Side-chain swaps in a minibinder against an ABM domain-containing protein

The target is an ABM domain-containing protein from leotiomyceta.

Target sequence: MYIISPLSQCTSVDKSEEFLSHLKEIAATTHANEPNCYAYAWFRSAGDNATVPSHWLRGFEVYASIEANQVEHRASSEYKAFRTAVSERHLLERPSDLRFWYPSGIGFLAKEKGDVFQRGEEGGKVQYLVTDEFVVRSGAKEEVYSQLRAVAGVAEDAADVLTFWVQDRYGKNGSSDGGGGVYEVYVLIRCSKREAFETFWKQIQTAWDQISQLVEDRRRTNWVESGIGFLSR

Starting binder sequence: MTRQEKQLARIKKLSSYIKELREIASGEKTVSDEERKEIIKEIKEFIKEVKEFIKSSDSDDEDDHEGDEFLEDLLLEIENILDGEF

Here is the predicted structure of the unmutated complex.
């Protein structure tokens, strides 16, 4: 199982809407025709602008195999049209981050089958998402993962927490700062609304403060659902 | 075989090695000291082969360039595992 979470640095609001219009077509064909893609969802920047510009987008994609991503997903006419538009119309400031992440075994991506954004084009409720990325300090992995398992238990019991999923990878050797965190962690959190996230965050604050002392290069970014994609079949 | 087919084969093999090294490092897979040394040697030889494959390209094709960048990202990941856990 392979996870990709592109950061798409669109050049303007109009270019971000064009980018999303292609993703709507891709998400539909991916859902219908690519059973080896387990999730394909896209998020808009939250309106806070403290962490991300309003015209940036983030994806979350889960594939059963390398072929599911590198062959099957790239084969559709919708994907090819999208790649052409990105290049010819200069939709991005820089290439998206396409690095693989792997499941840690901690948490959950969806609580229910058929968790789709495609049904939610209209409505006043906007799901709120947080991504938290960090490097684990040498020797701290067991304690960080123990705290993350405890937080995942709280998230499982909270009806308004729809995703709490921990991914990891071996990253660059970031040892310049005292030595040897090579283990990167990516946490995806999704709540039914922003207020639900704020309530959840207060419940887990002590655990997260402890994690923060055991990690470096921490980056939190905030997002809202776009109405495009799915997180379970 | 096209160059793109050769790229895909190398992507798959590097990814398989990354999975095996992750399993050994986590303790999900137990190997003897001799098996460990043999696996590392095999992987290092393949890393060298992939680096030569990337260097041998004289194509200006953008699809070949994307595939080679993906191989470079996988090479960085597998080298980080080897340096950090082995």

Every structure and binding outcome here is computed rather than measured.

Step 1 swaps two residues in the binder's third helix, p.Leu74Ala and p.Asn80Gln, and gives a poorer predicted binder. Leu74 only grazes target Phe100, and alanine loses even that. Gln80 still lies against target Gly171 and Lys172, but its hydrogen bond moves from the backbone of the first to that of the second. Binder Glu77 also loses target Tyr102, and binder Asp73 approaches the like-charged target Asp97. Either swap could be responsible, and the starting sequence remains the working design.

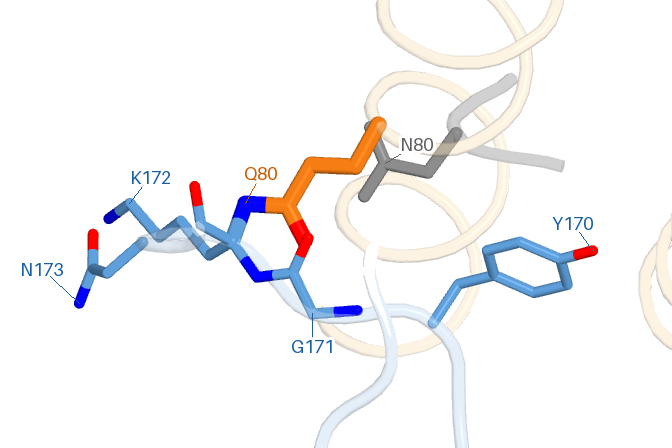
The p.Asn80Gln swap near target Gly171 and Lys172, with the old side chain gray, the new one orange and target residues blue. Each close-up shows one of several predicted models, with close polar atoms joined by dashes; the discussion ignores those that don't recur across predictions.

Step 2 tries p.Ala25Val in the first helix, and predicted binding is about unchanged. Both side chains merely brush target Tyr170, so the added bulk appears to gain nothing. Binder Arg22 and Asn80 lose some packing without evident cost. Alanine stays.

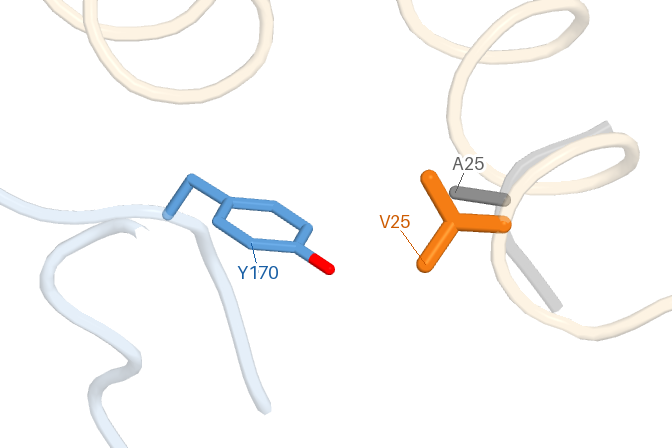
The p.Ala25Val swap beside target Tyr170.

In step 3, the third-helix swap p.Glu77Ile is expected to reduce affinity greatly. Glutamate rests against target Tyr102, hydrogen-bonds to it and forms a salt bridge with target Arg169. Isoleucine's side chain can make neither polar interaction, and the variant has no reliable placement on the target. This position probably needs a hydrogen-bonding group, and the swap is dropped.

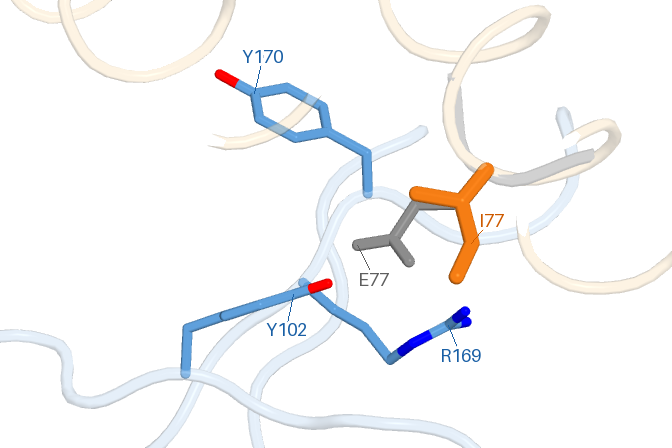
The p.Glu77Ile swap, overlaid on the earlier pose, with target Tyr102, Arg169 and Tyr170.

Step 4 combines p.Lys12Arg, p.Arg22Tyr, p.Leu74Val and p.Glu85Arg, and comes out far behind in the prediction. In the working design, Lys12 and Arg22 of the first helix form salt bridges with target Glu67 and Asp168, respectively. Tyrosine cannot supply the charge at position 22, which is one plausible cost. With four swaps and an uncertain pose, however, none can be singled out, and all are set aside.

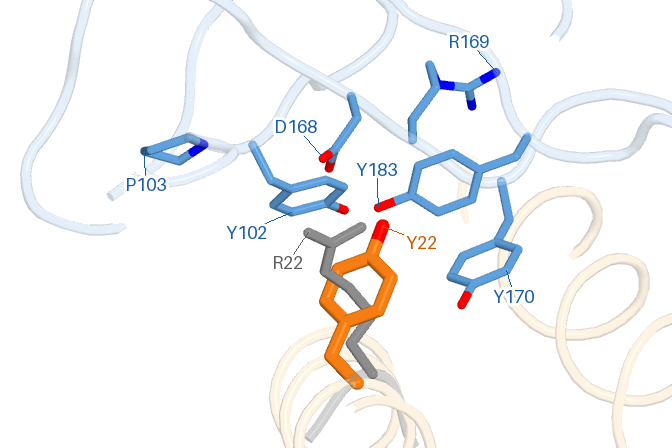
The p.Arg22Tyr swap, overlaid on the earlier pose, with target Tyr102, Asp168 and Tyr170.

With p.Ser15Thr and p.Ile81Arg in step 5, the modelled interaction gets weaker. Binder Ser15 touches target Tyr2 and Ile66, whereas threonine keeps only Ile66. Arg81 still meets target Tyr170, but puts a charge where a hydrophobic group sat, and binder Arg22 loses both that ring and its salt bridge to target Asp168. Neither swap is kept.

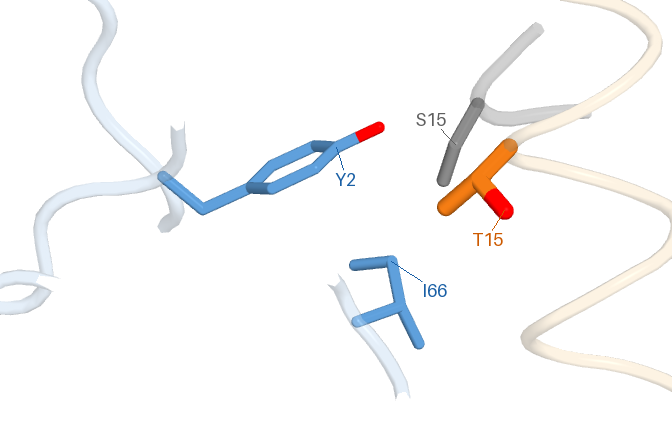
The p.Ser15Thr swap with target Tyr2 and Ile66.

Step 6 introduces p.Glu77Asn and p.Ile81Leu in the third helix, and the result is a better predicted binder. Asn77 gives up the salt bridge to target Arg169 but keeps a hydrogen bond to target Tyr102. It also settles against target Tyr170 and hydrogen-bonds to its backbone, including a bond between the two main chains. Leu81 covers Tyr170 as isoleucine did, and binder Glu85 gains a salt bridge to target Lys141. Alongside step 3, this suggests that hydrogen bonding matters more than charge at position 77, although leucine may share the credit. Both swaps enter the working design.

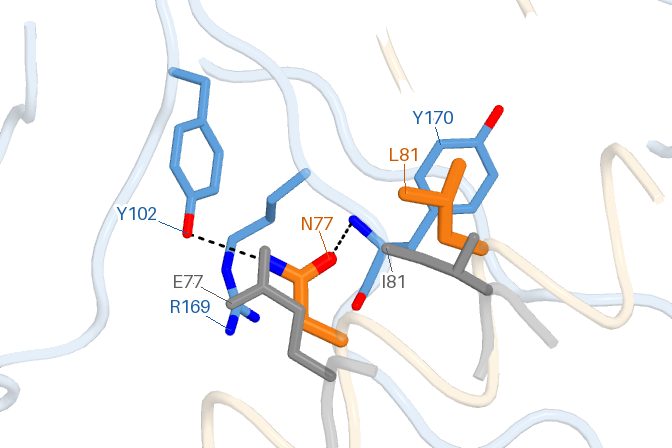
The p.Glu77Asn and p.Ile81Leu swaps with target Tyr102, Arg169 and Tyr170.

Step 7 makes p.Lys12His, p.Asn77Glu, p.Leu81Trp and p.Asp83Tyr, which together are expected to reduce affinity sharply. No dependable pose emerges, so only the old contacts offer clues. A mostly neutral histidine would pair less well than lysine with target Glu67, glutamate may undo the bonds to the backbone of target Tyr170, and tryptophan may crowd that residue's ring. The working design is unchanged.

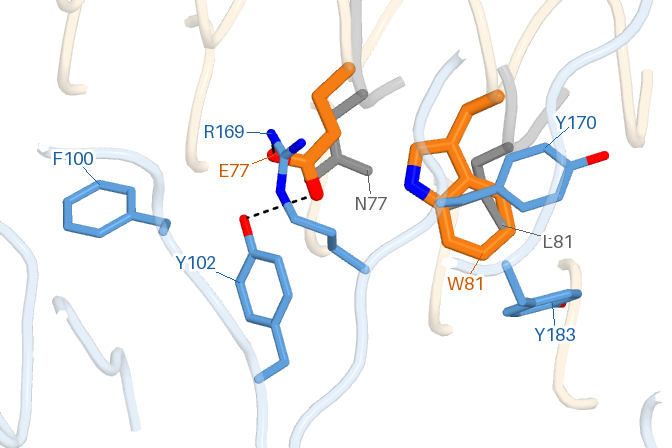
The p.Asn77Glu and p.Leu81Trp swaps near target Tyr102, Arg169 and Tyr170.

In step 8, p.Ile11Val, p.Glu66Lys, p.Asp73Val and p.Leu76Ile yield a much poorer predicted binder. Two acids of the third helix disappear: Glu66, which bridges target Arg74 and Arg83, and Asp73, which pairs with target Arg169. The variant cannot be placed with confidence, but a lysine facing two arginines is a likely source of repulsion. The set is discarded.

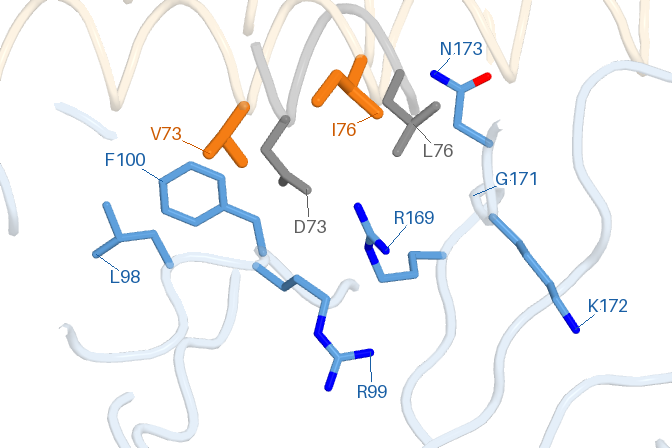
The p.Asp73Val and p.Leu76Ile swaps near target Arg99, Arg169, Gly171 and Lys172.

Step 9 tests p.Glu66Asp with p.Asp73Gln, and the modelled interaction gets much weaker. Aspartate keeps the charge but is one carbon shorter, and it bridges only to target Arg83, letting go of Arg74. Neutral Gln73 loses the salt bridge to target Arg169 and only skims target Leu98 and Arg99. Both reach and charge may therefore count, though their effects are not separated here. The original acids stay.

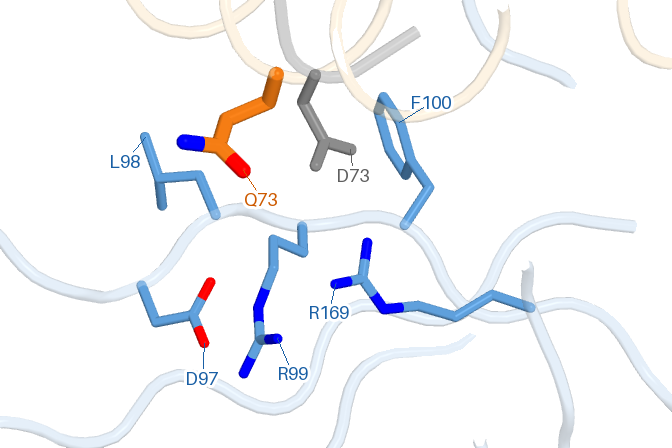
The p.Asp73Gln swap with target Leu98, Arg99 and Arg169.

Step 10 joins p.Leu8Tyr and p.Leu74Asn to p.Glu66Asp and p.Asp73Gln, and lands far behind in the prediction. Binder Leu8 normally lies against target Gln70 and Val71, and binder Leu74 against target Phe100. A bulky ring and a polar amide may suit these patches poorly, but the pose is unresolved, and the pair from step 9 could explain the loss by itself. Nothing is carried forward.

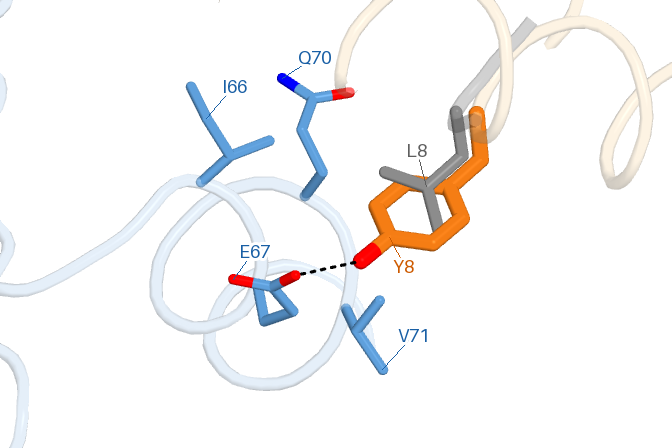
The p.Leu8Tyr swap near target Gln70 and Val71.

The swaps in step 11, p.Leu8Lys and p.Glu85Leu, are expected to reduce affinity substantially. The first puts a charge where leucine meets target Val71. The second removes a carboxylate that bridges to target Lys141 and hydrogen-bonds to target Tyr170. Each looks chemically mismatched, although there is no trustworthy pose to confirm it, and both are rejected.

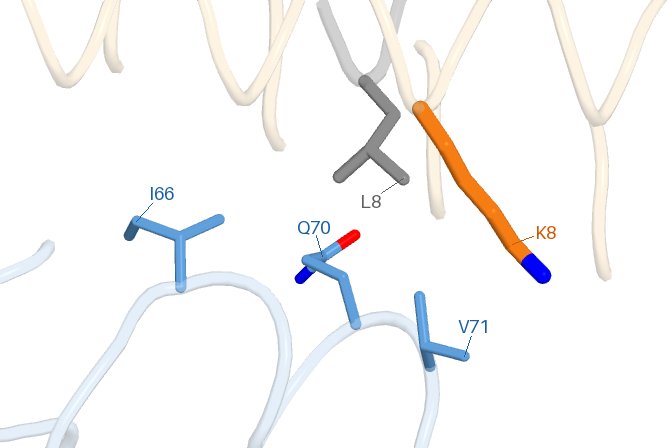
The p.Leu8Lys swap with target Ile66, Gln70 and Val71.

Step 12 makes a single swap in the second helix, p.Phe46Leu, and the modelled interaction weakens. Neither residue has a lasting contact with the target, so the contacts do not explain this. Phenylalanine may help support the binder's own fold, and it is retained.

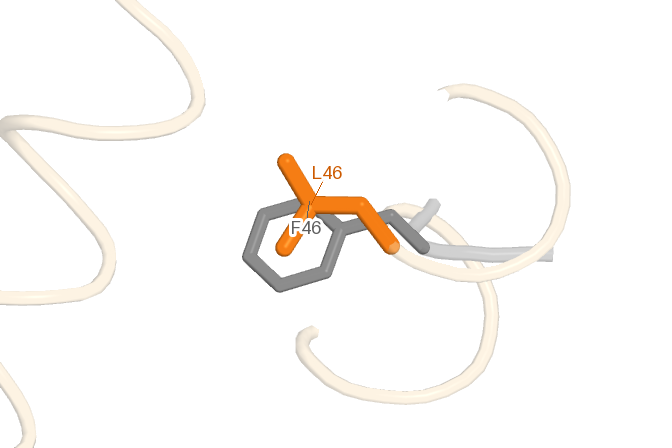
The p.Phe46Leu swap, with no target residue near enough to draw.

Step 13 pairs p.Glu66Trp with p.Phe70Glu and produces a far poorer predicted binder. Tryptophan cannot replace the salt bridges to target Arg74 and Arg83, while glutamate brings a charge to the hydrophobic patch of target Leu98 and Phe100 that phenylalanine covers. Either could account for the lack of a well-defined complex, and neither is adopted.

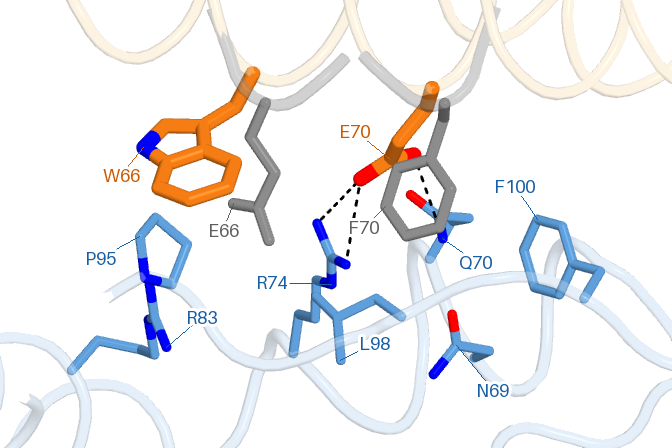
The p.Phe70Glu and p.Glu66Trp swaps near target Arg74, Arg83, Leu98 and Phe100.

In step 14, p.Glu66Val and p.Glu85Arg make the modelled interaction far weaker. Val66 hardly reaches target Arg74 and Arg83. Arg85 still leans on target Tyr170 but loses the hydrogen bond to it and the salt bridge to target Lys141, and binder Asn77 also loosens its hold on Tyr170. Binder Glu62 picks up target Arg83, apparently without making up the difference. Both glutamates remain in the working design.

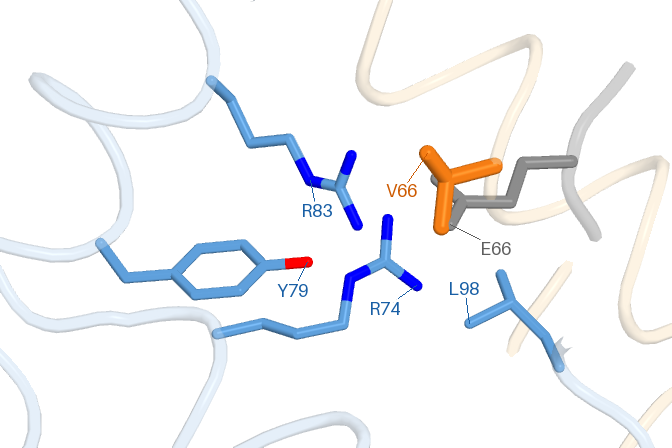
The p.Glu66Val swap with target Arg74, Tyr79, Arg83 and Leu98.

Step 15 reverses a charge in the first helix with p.Lys19Glu, which is expected to enhance affinity. Lysine makes no consistent contact, whereas glutamate lies against target Tyr2 and hydrogen-bonds to it. Because the swap comes alone, the gain belongs to it, probably through this new contact. Glu19 joins the working design.

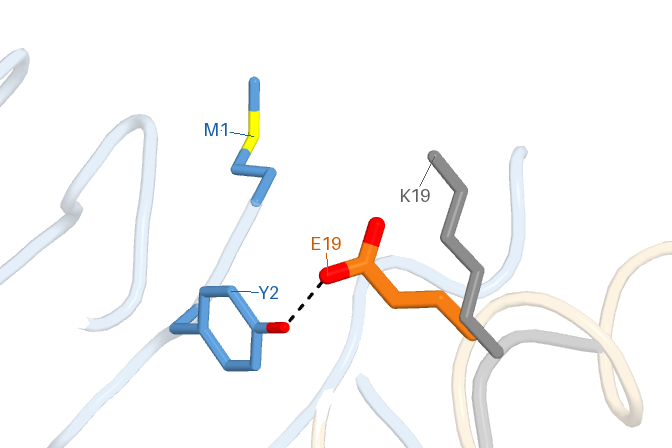
The p.Lys19Glu swap beside target Met1 and Tyr2.

Step 16 tries p.Leu81Arg in the third helix and comes out far behind in the prediction. Arginine still touches target Tyr170, but in the first helix binder Glu19 loses target Tyr2 and binder Lys12 loses target Ile66, while binder Phe70 and Asp73 gain contacts. As in step 5, arginine here accompanies losses elsewhere, suggesting that it disturbs how the whole binder sits. Leucine stays.

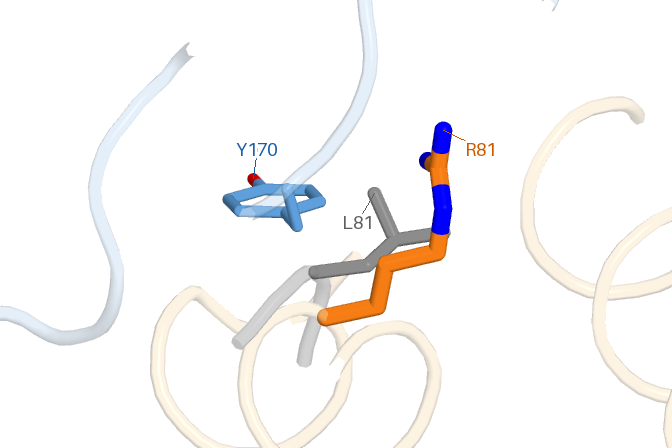
The p.Leu81Arg swap against target Tyr170.

Step 17 brings together p.Arg22Asn, p.Glu66Asp, p.Leu74Ile and p.Leu81Phe, giving a much poorer predicted binder. Binder Arg22 rests on target Tyr102, hydrogen-bonds to the backbone of target Pro103 and bridges to target Asp168, a combination that short, neutral asparagine is unlikely to match. The acid at position 66 is also shortened again. Without a credible pose the cause stays open, and all four are dropped.

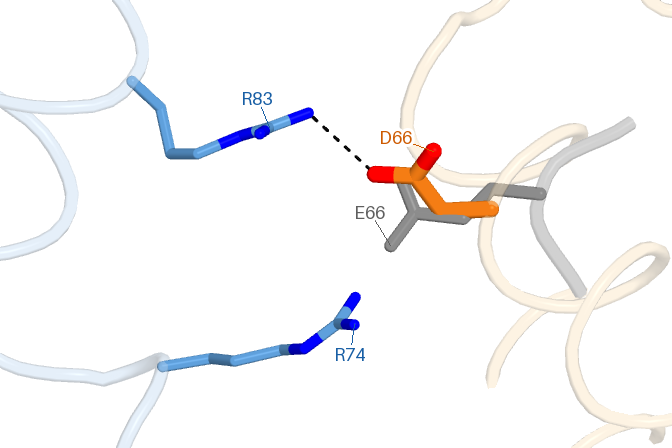
The p.Glu66Asp swap with target Arg74 and Arg83.

With p.Gln4Arg, p.Ile11Met, p.Ser15Gln and p.Leu74Met in step 18, the modelled interaction gets stronger. Where binder Gln4 had no stable contact, Arg4 hydrogen-bonds to the side chain and backbone of target Gln70, despite lying near the like-charged target Arg74. Gln15 keeps target Ile66 and trades target Tyr2 for packing and a hydrogen bond with target Tyr102. The methionines preserve existing contacts, Met11 with target Ile66 and Gln70, and Met74 with target Phe100. Binder Glu19 shifts from target Tyr2 to the backbone of target Met1. The new hydrogen bonds plausibly help, but the credit goes to the set, and all four are kept.

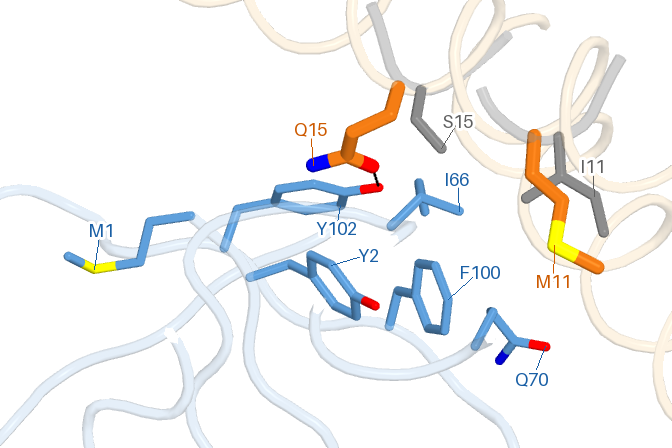
The p.Ser15Gln and p.Ile11Met swaps near target Tyr2, Ile66, Gln70 and Tyr102.

The design from step 18 is the best overall and a far better predicted binder than the start, with a confidently modelled interface. It carries p.Gln4Arg, p.Ile11Met, p.Ser15Gln, p.Lys19Glu, p.Leu74Met, p.Glu77Asn and p.Ile81Leu.

Final binder sequence: MTRREKQLARMKKLQSYIEELREIASGEKTVSDEERKEIIKEIKEFIKEVKEFIKSSDSDDEDDHEGDEFLEDMLLNIENLLDGEF

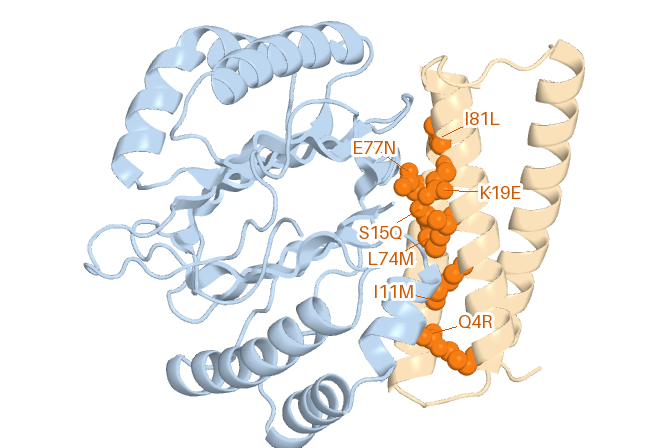
The whole final complex, with the target pale blue, the binder pale orange and side chains that differ from the start as orange spheres.

The predictions favor a binder that engages this target with its first and third helices. On the third, they favor acids facing the target's basic residues: Glu66 toward target Arg74 and Arg83, Asp73 toward target Arg169, and Glu85 toward target Lys141. Between these, hydrophobic side chains at binder positions 70 and 74 cover the patch formed by target Leu98 and Phe100. Around target Tyr170, the favored arrangement is asparagines at binder positions 77 and 80 bonding to the backbone, with Leu81 packed alongside.

On the first helix, the predictions favor nonpolar residues at positions 8 and 11 against target Ile66, Gln70 and Val71, and positive charges at 12 and 22 for target Glu67 and Asp168. Long hydrogen-bonding side chains suit binder positions 4, 15 and 19, although only Glu19 is tested alone.

The clearest things to avoid in the binder, each shown by a single swap, are isoleucine at 77, arginine at 81 and leucine in place of Phe46. The combined swaps also argue against shortening Glu66, neutralizing or reversing the interface acids, and putting charges at positions 8 and 70, since every such variant is predicted to bind much more weakly.